# Interface edits in a minibinder against RsfS

The target was the bacterial ribosomal silencing factor RsfS.

Target sequence: MRSIIGSLLEKKAHDVIVLDIRRISAMTDFVIIAGGSSDRQISSIANNLIDSIKKRPFGVEGLSGSRWVVIDYGDVIIHIIHDDLRPYYNLEGLWPDAKELIVEN

Starting binder sequence: SKEELLKELQELIQAQFAVAGKVFGHPEEIEKAYEKYIKPHIEGILSTEEGLKEQIEKNKKILKELEEKLAQQ

All structures and binding effects described here were computed, and none was measured.

## The aromatic patch and its borders

For the first variant, F17V with F24R in the binder's first helix, the predicted outcome was a large loss of affinity. In the starting design, F17 had rested against target W68, Y89 and L91, and F24 against target L85 and Y88. The variant could not be placed reliably on the target, possibly because two rings had been withdrawn from a largely nonpolar surface. The starting design remained the incumbent, the best design so far and the basis for the next variant.

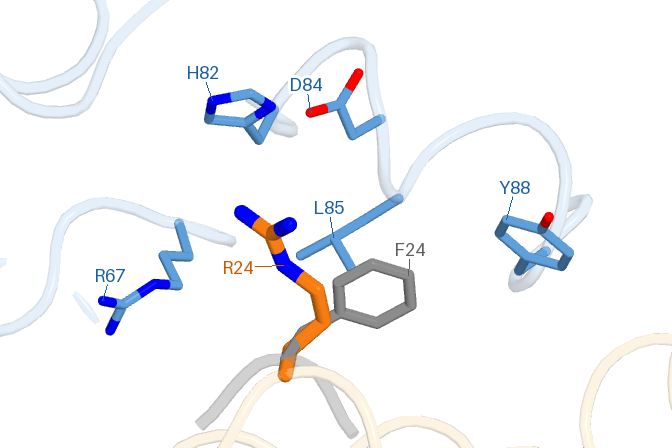
F24R beside target R67, L85 and Y88, with the old side chain in gray, the new one in orange and target residues in blue. Here and below, any dashes link polar atoms that lie close in one sampled model; only those that persist from model to model count as bonds in the text.

As a result of F17Y and A33I, predicted affinity was gained. Y17 kept a ring against target W68 and Y89 and added a hydrogen bond to the Y89 backbone. In the second helix, I33 reached target V70 as well as W68. Binder G21 and H26 also formed hydrogen bonds to target Y89, and binder G25 to target R67. Either edit may have contributed, and both passed into the new incumbent.

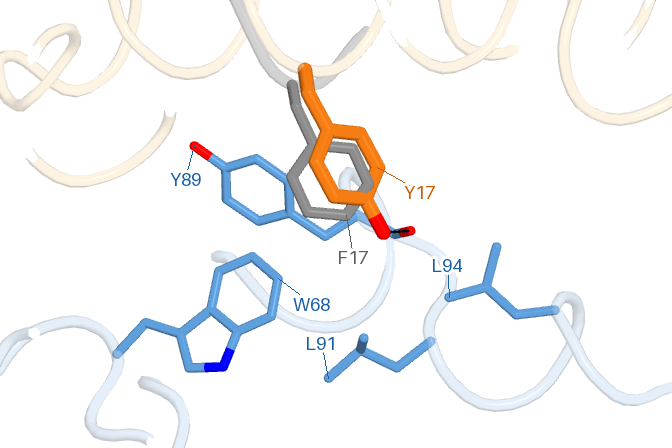
F17Y among target W68, Y89, L91 and L94.

Y17F with the loop edit E29D amounted to a large predicted setback. Without its hydroxyl, residue 17 lost the bond to target Y89, and those from binder G21 and H26 also disappeared. D29 bonded to the backbone of target G62 instead of G65 and lay near the like charge of target E61. Lost bonds and repulsion were both plausible causes.

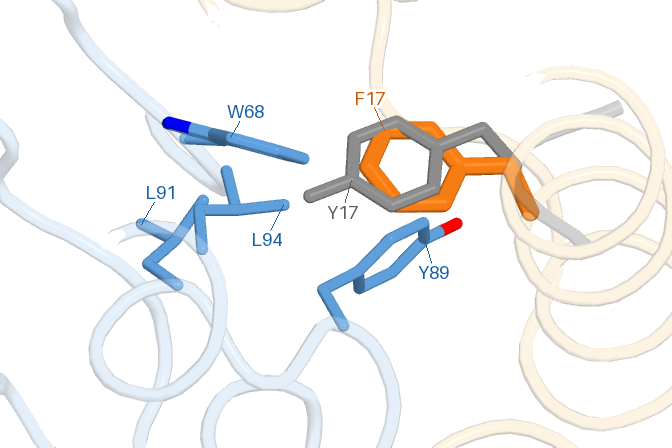
Y17F with target W68, Y89, L91 and L94.

With K32R in the second helix and S47K in the following loop, the modelled association seemed to deteriorate. R32 turned a marginal contact with target E61 into a salt bridge, whereas K47 found no stable partner where serine had grazed target D97. The new bridge apparently did not offset losses elsewhere, including the bond from binder G25 to target R67.

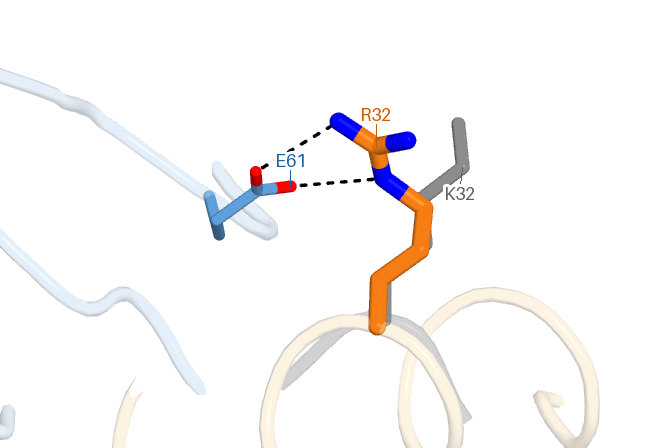
K32R beside target E61.

For A20F with E29A, the predicted outcome was a large loss of affinity. In the first helix, F20 extended the alanine's contact with target Y89 to L85 and Y88, while A29 let go of target G62 and G65. Binder G21, G25 and H26 all lost their hydrogen bonds to the target, suggesting that the added bulk may have displaced the neighbouring loop.

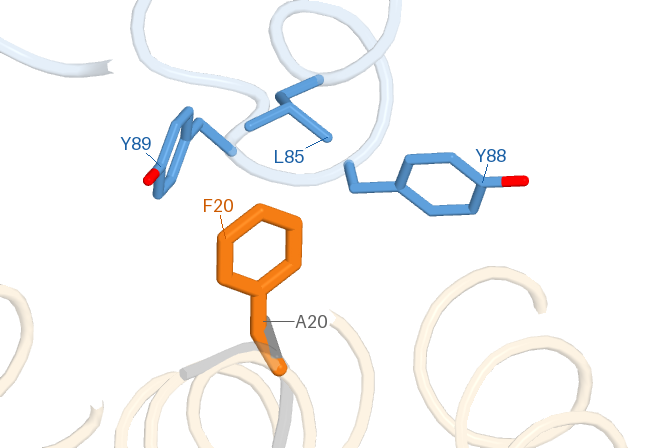
A20F facing target L85, Y88 and Y89.

As a result of K36R in the second helix and L66M in the third, predicted affinity was lost. R36 preserved the lysine's salt bridge to target E61, and M66 lay against target Y88 as the leucine had. The contacts did not explain the decline.

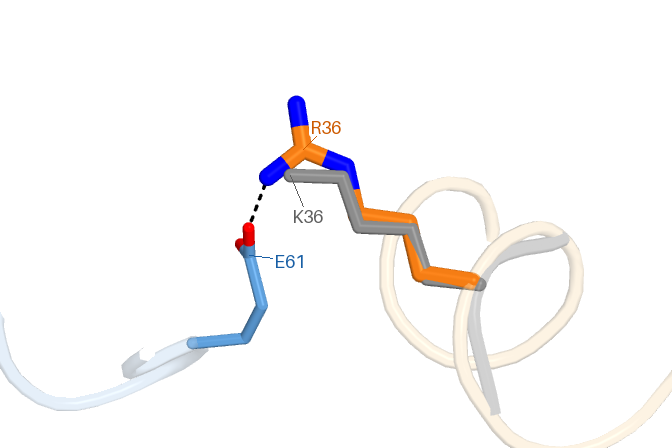
K36R beside target E61.

## The surface around target Y88

Y17F with F24Y was, in sum, a large predicted setback. Both rings kept their nonpolar partners, but F17 could not bond to the backbone of target Y89, and the backbone of residue 24 no longer bonded to target R67. Both variants that removed the Y17 hydroxyl had thus fared badly, which suggested that it mattered, although neither tested it alone.

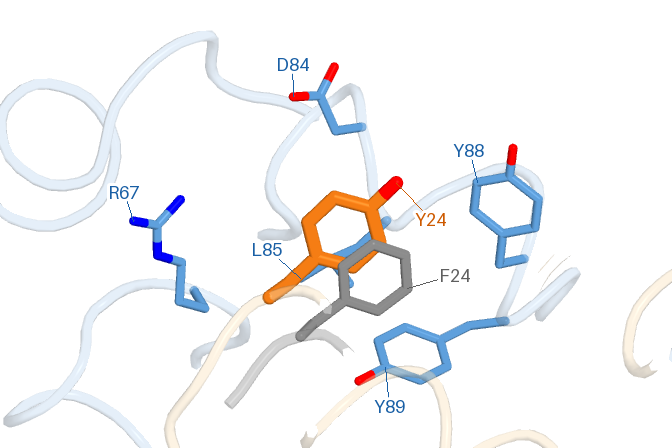
F24Y near target R67, L85, Y88 and Y89.

With K58F and I62Y in the third helix, the computed association seemed to deteriorate sharply. F58, like the lysine, only brushed target N90. Y62 kept contact with N90 and bonded to the backbone of target P87, but gave up the isoleucine's packing against target Y88. Binder E65 also lost a hydrogen bond to Y88, so a looser hold on that ring may have been responsible.

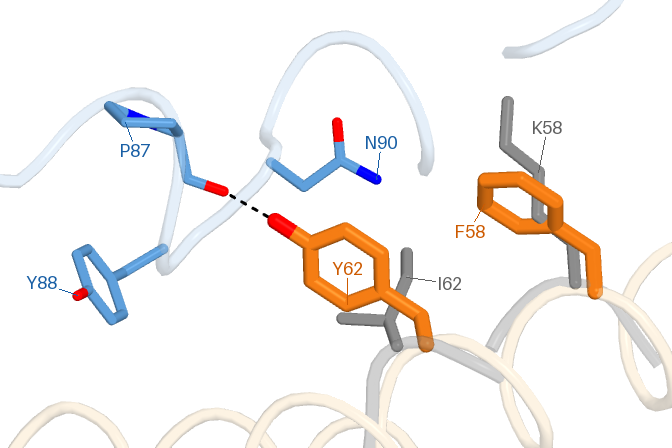
I62Y and K58F near target P87, Y88 and N90, with the old binder superimposed on the new pose.

For F24W with S47V, the predicted outcome was a loss of affinity. W24 still covered target L85 and Y88, but the backbone bonds from binder residues 24 and 25 to target R67 were gone. V47 only skimmed target P96 and D97. Like tyrosine, tryptophan at position 24 perhaps shifted the end of the helix without finding a new partner.

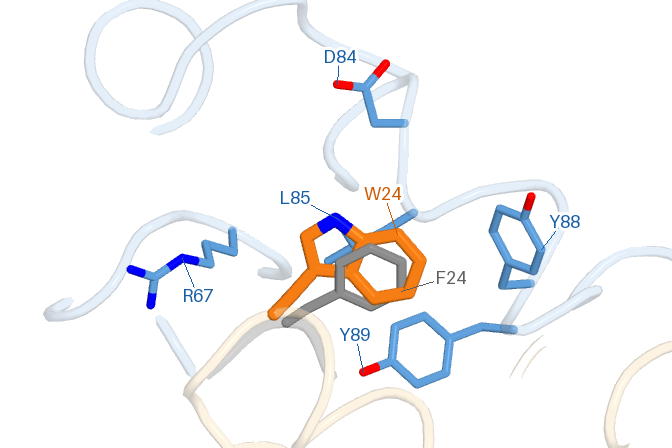
F24W near target R67, L85, Y88 and Y89.

## Target loops and the adjoining nonpolar surface

As a result of the loop edits E29H and I45W, predicted affinity was lost. H29 stayed against target G62 without the glutamate's bond to the G65 backbone. W45 settled on target L94 and P96, where isoleucine had made only glancing contacts. Binder H26, however, parted from target Y89, and the extra packing seemed insufficient compensation.

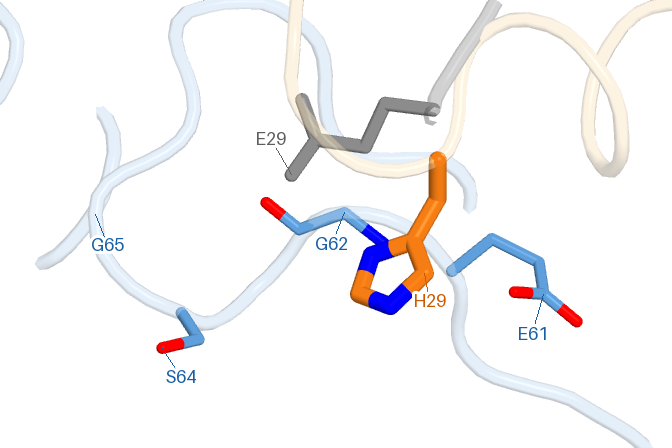
E29H beside target E61, G62, S64 and G65.

E29A with K32M amounted to a neutral change in predicted affinity, and the incumbent was retained. Both new side chains lay against target E61. Residue 29 gave up its bond to the target G65 backbone, but binder E28 supplied one, and binder P27 moved against target W68 and Y89. This rearrangement may have balanced the loss of the bonds from binder Y17 and G21 to Y89.

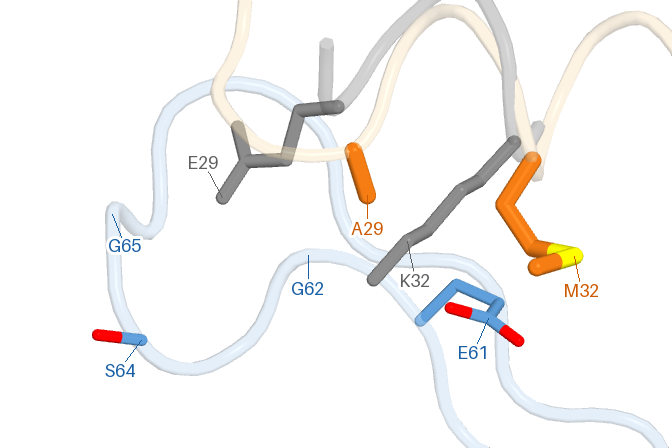
E29A and K32M beside target E61, G62, S64 and G65.

With I13S in the first helix and K58R, the modelled association seemed to deteriorate greatly. S13 lost the isoleucine's slight contact with target L94, and R58 remained at the fringe of target N90. These small local changes hardly accounted for the result, although the hydrogen bonds from binder G21, G25 and H26 were again missing.

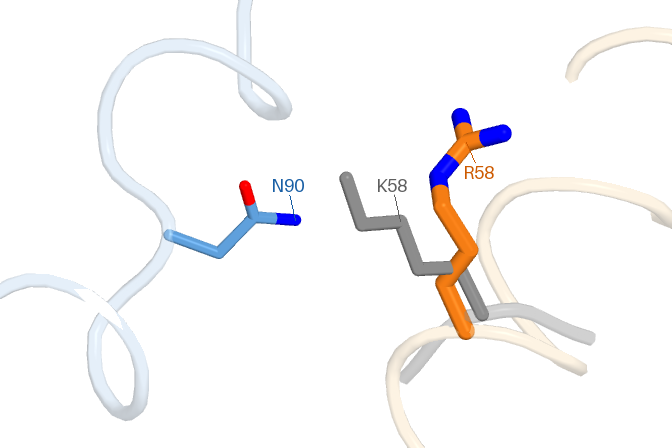
K58R beside target N90.

For Y17W with N59S, the predicted outcome was essentially unchanged affinity, and neither edit was kept. W17 retained the packing against target W68 and Y89, added L91, and still bonded to the Y89 backbone, presumably through its ring NH. In the third helix, S59 lost a faint contact with target N90. Position 17 thus appeared to accept either aromatic hydrogen-bond donor.

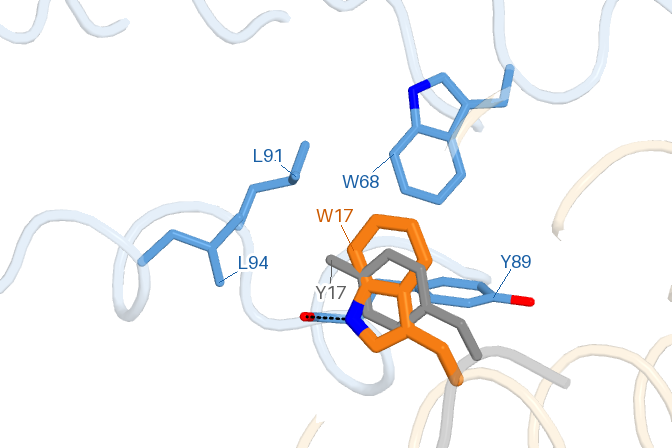
Y17W among target W68, Y89, L91 and L94.

As a result of E29Q and K32Q, predicted affinity was lost. Q29 only grazed target G62, S64 and G65, and Q32 was as loosely engaged with target E61 as the lysine had been. The neutral amide may have been a poorer partner than glutamate for the G65 backbone. The bond from binder G25 to target R67 also lapsed.

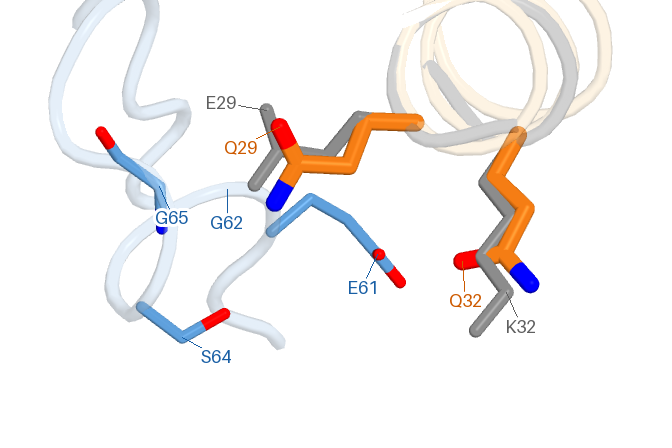
E29Q and K32Q beside target E61, G62, S64 and G65.

E29A with I38V was a predicted setback. In the second helix, V38 touched target W68 and L94 as isoleucine had, while A29 made no lasting contact, and binder G21, G25 and H26 lost their hydrogen bonds. Because E29A had been tolerated alongside K32M, the smaller valine may have filled its site less well, or the alanine may have depended on M32.

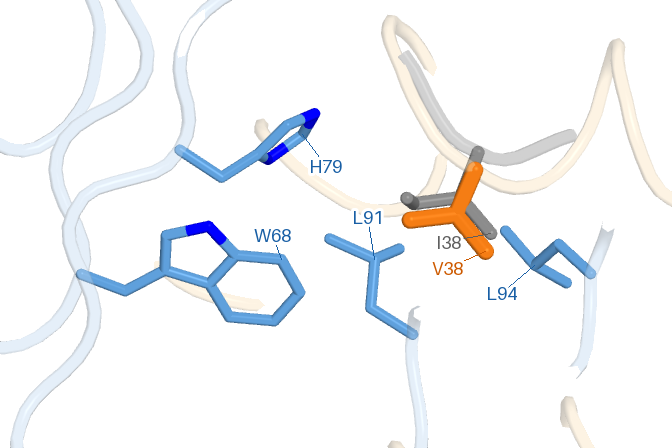
I38V among target W68, H79, L91 and L94.

With I13Y and I30E, the predicted association seemed to improve. Where isoleucine had scarcely reached target L94, Y13 packed against N90 and L94 and bonded to both backbones and to the N90 side chain. At the start of the second helix, E30 preserved the packing against target W68 and Y89 and added a hydrogen bond to Y89, perhaps replacing those lost from binder G21 and H26. Both edits entered the incumbent, their separate contributions unresolved.

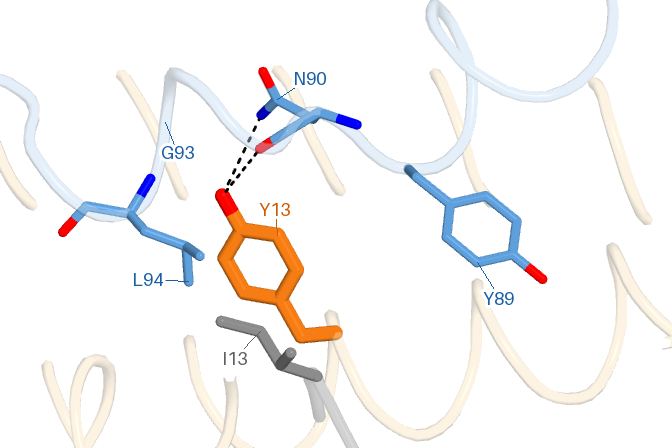
I13Y near target Y89, N90, G93 and L94.

For F24W with the loop edit G25L, the predicted outcome was a loss of affinity. W24 kept the contacts with target L85 and Y88, but neither edited residue retained its backbone bond to target R67. L25 lay against target R67, W68 and L85, exactly the partners that binder P27 lost. The leucine therefore seemed merely to replace existing packing.

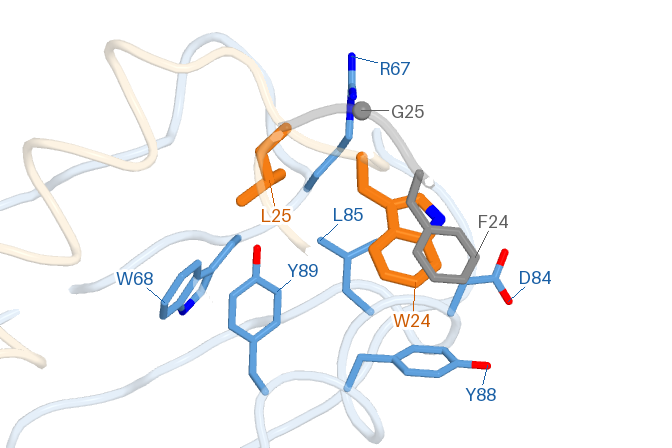
F24W and G25L near target R67, W68, L85 and Y88.

## The interface as a whole

The best design carried I13Y, F17Y, I30E and A33I. It had a confidently modelled interface and was predicted to bind far better than the starting design.

Final binder sequence: SKEELLKELQELYQAQYAVAGKVFGHPEEEEKIYEKYIKPHIEGILSTEEGLKEQIEKNKKILKELEEKLAQQ

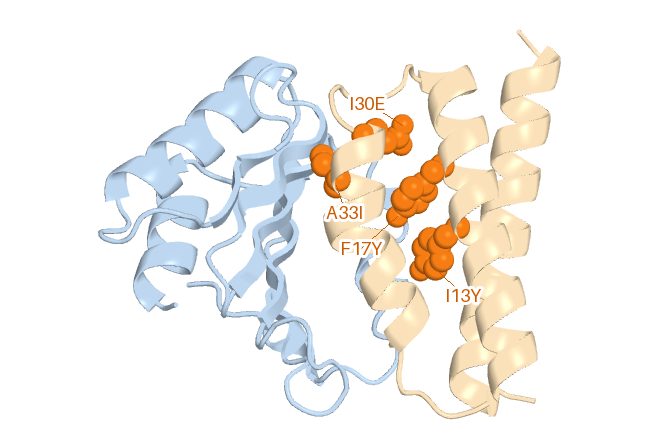
The final complex, with the target in pale blue, the binder in pale orange and the side chains that differ from the start as orange spheres.

The predictions favored a binder that covered target W68, Y88, Y89 and L94 while adding hydrogen bonds around them. This meant an aromatic donor at binder position 17, tyrosine at 13, glutamate at 30 and isoleucine at 33, although these edits were only assessed in pairs. Binder F24, I38, I62 and L66 supplied further nonpolar packing. Around them, binder K32 and K36 formed salt bridges with target E61, while the unedited binder Y37 and H41 bonded to target D72 and W95, respectively.

With the same caution about paired edits, the predictions disfavored removing the rings at binder positions 17 and 24, enlarging residues 20, 24, 25 or 62, shrinking 13 or 38, and exchanging lysine for arginine at 32 or 36. No variant that replaced binder E29 improved on the incumbent. Added bulk tended to fare poorly when it came at the cost of existing hydrogen bonds to target R67 and Y89 and nothing replaced them.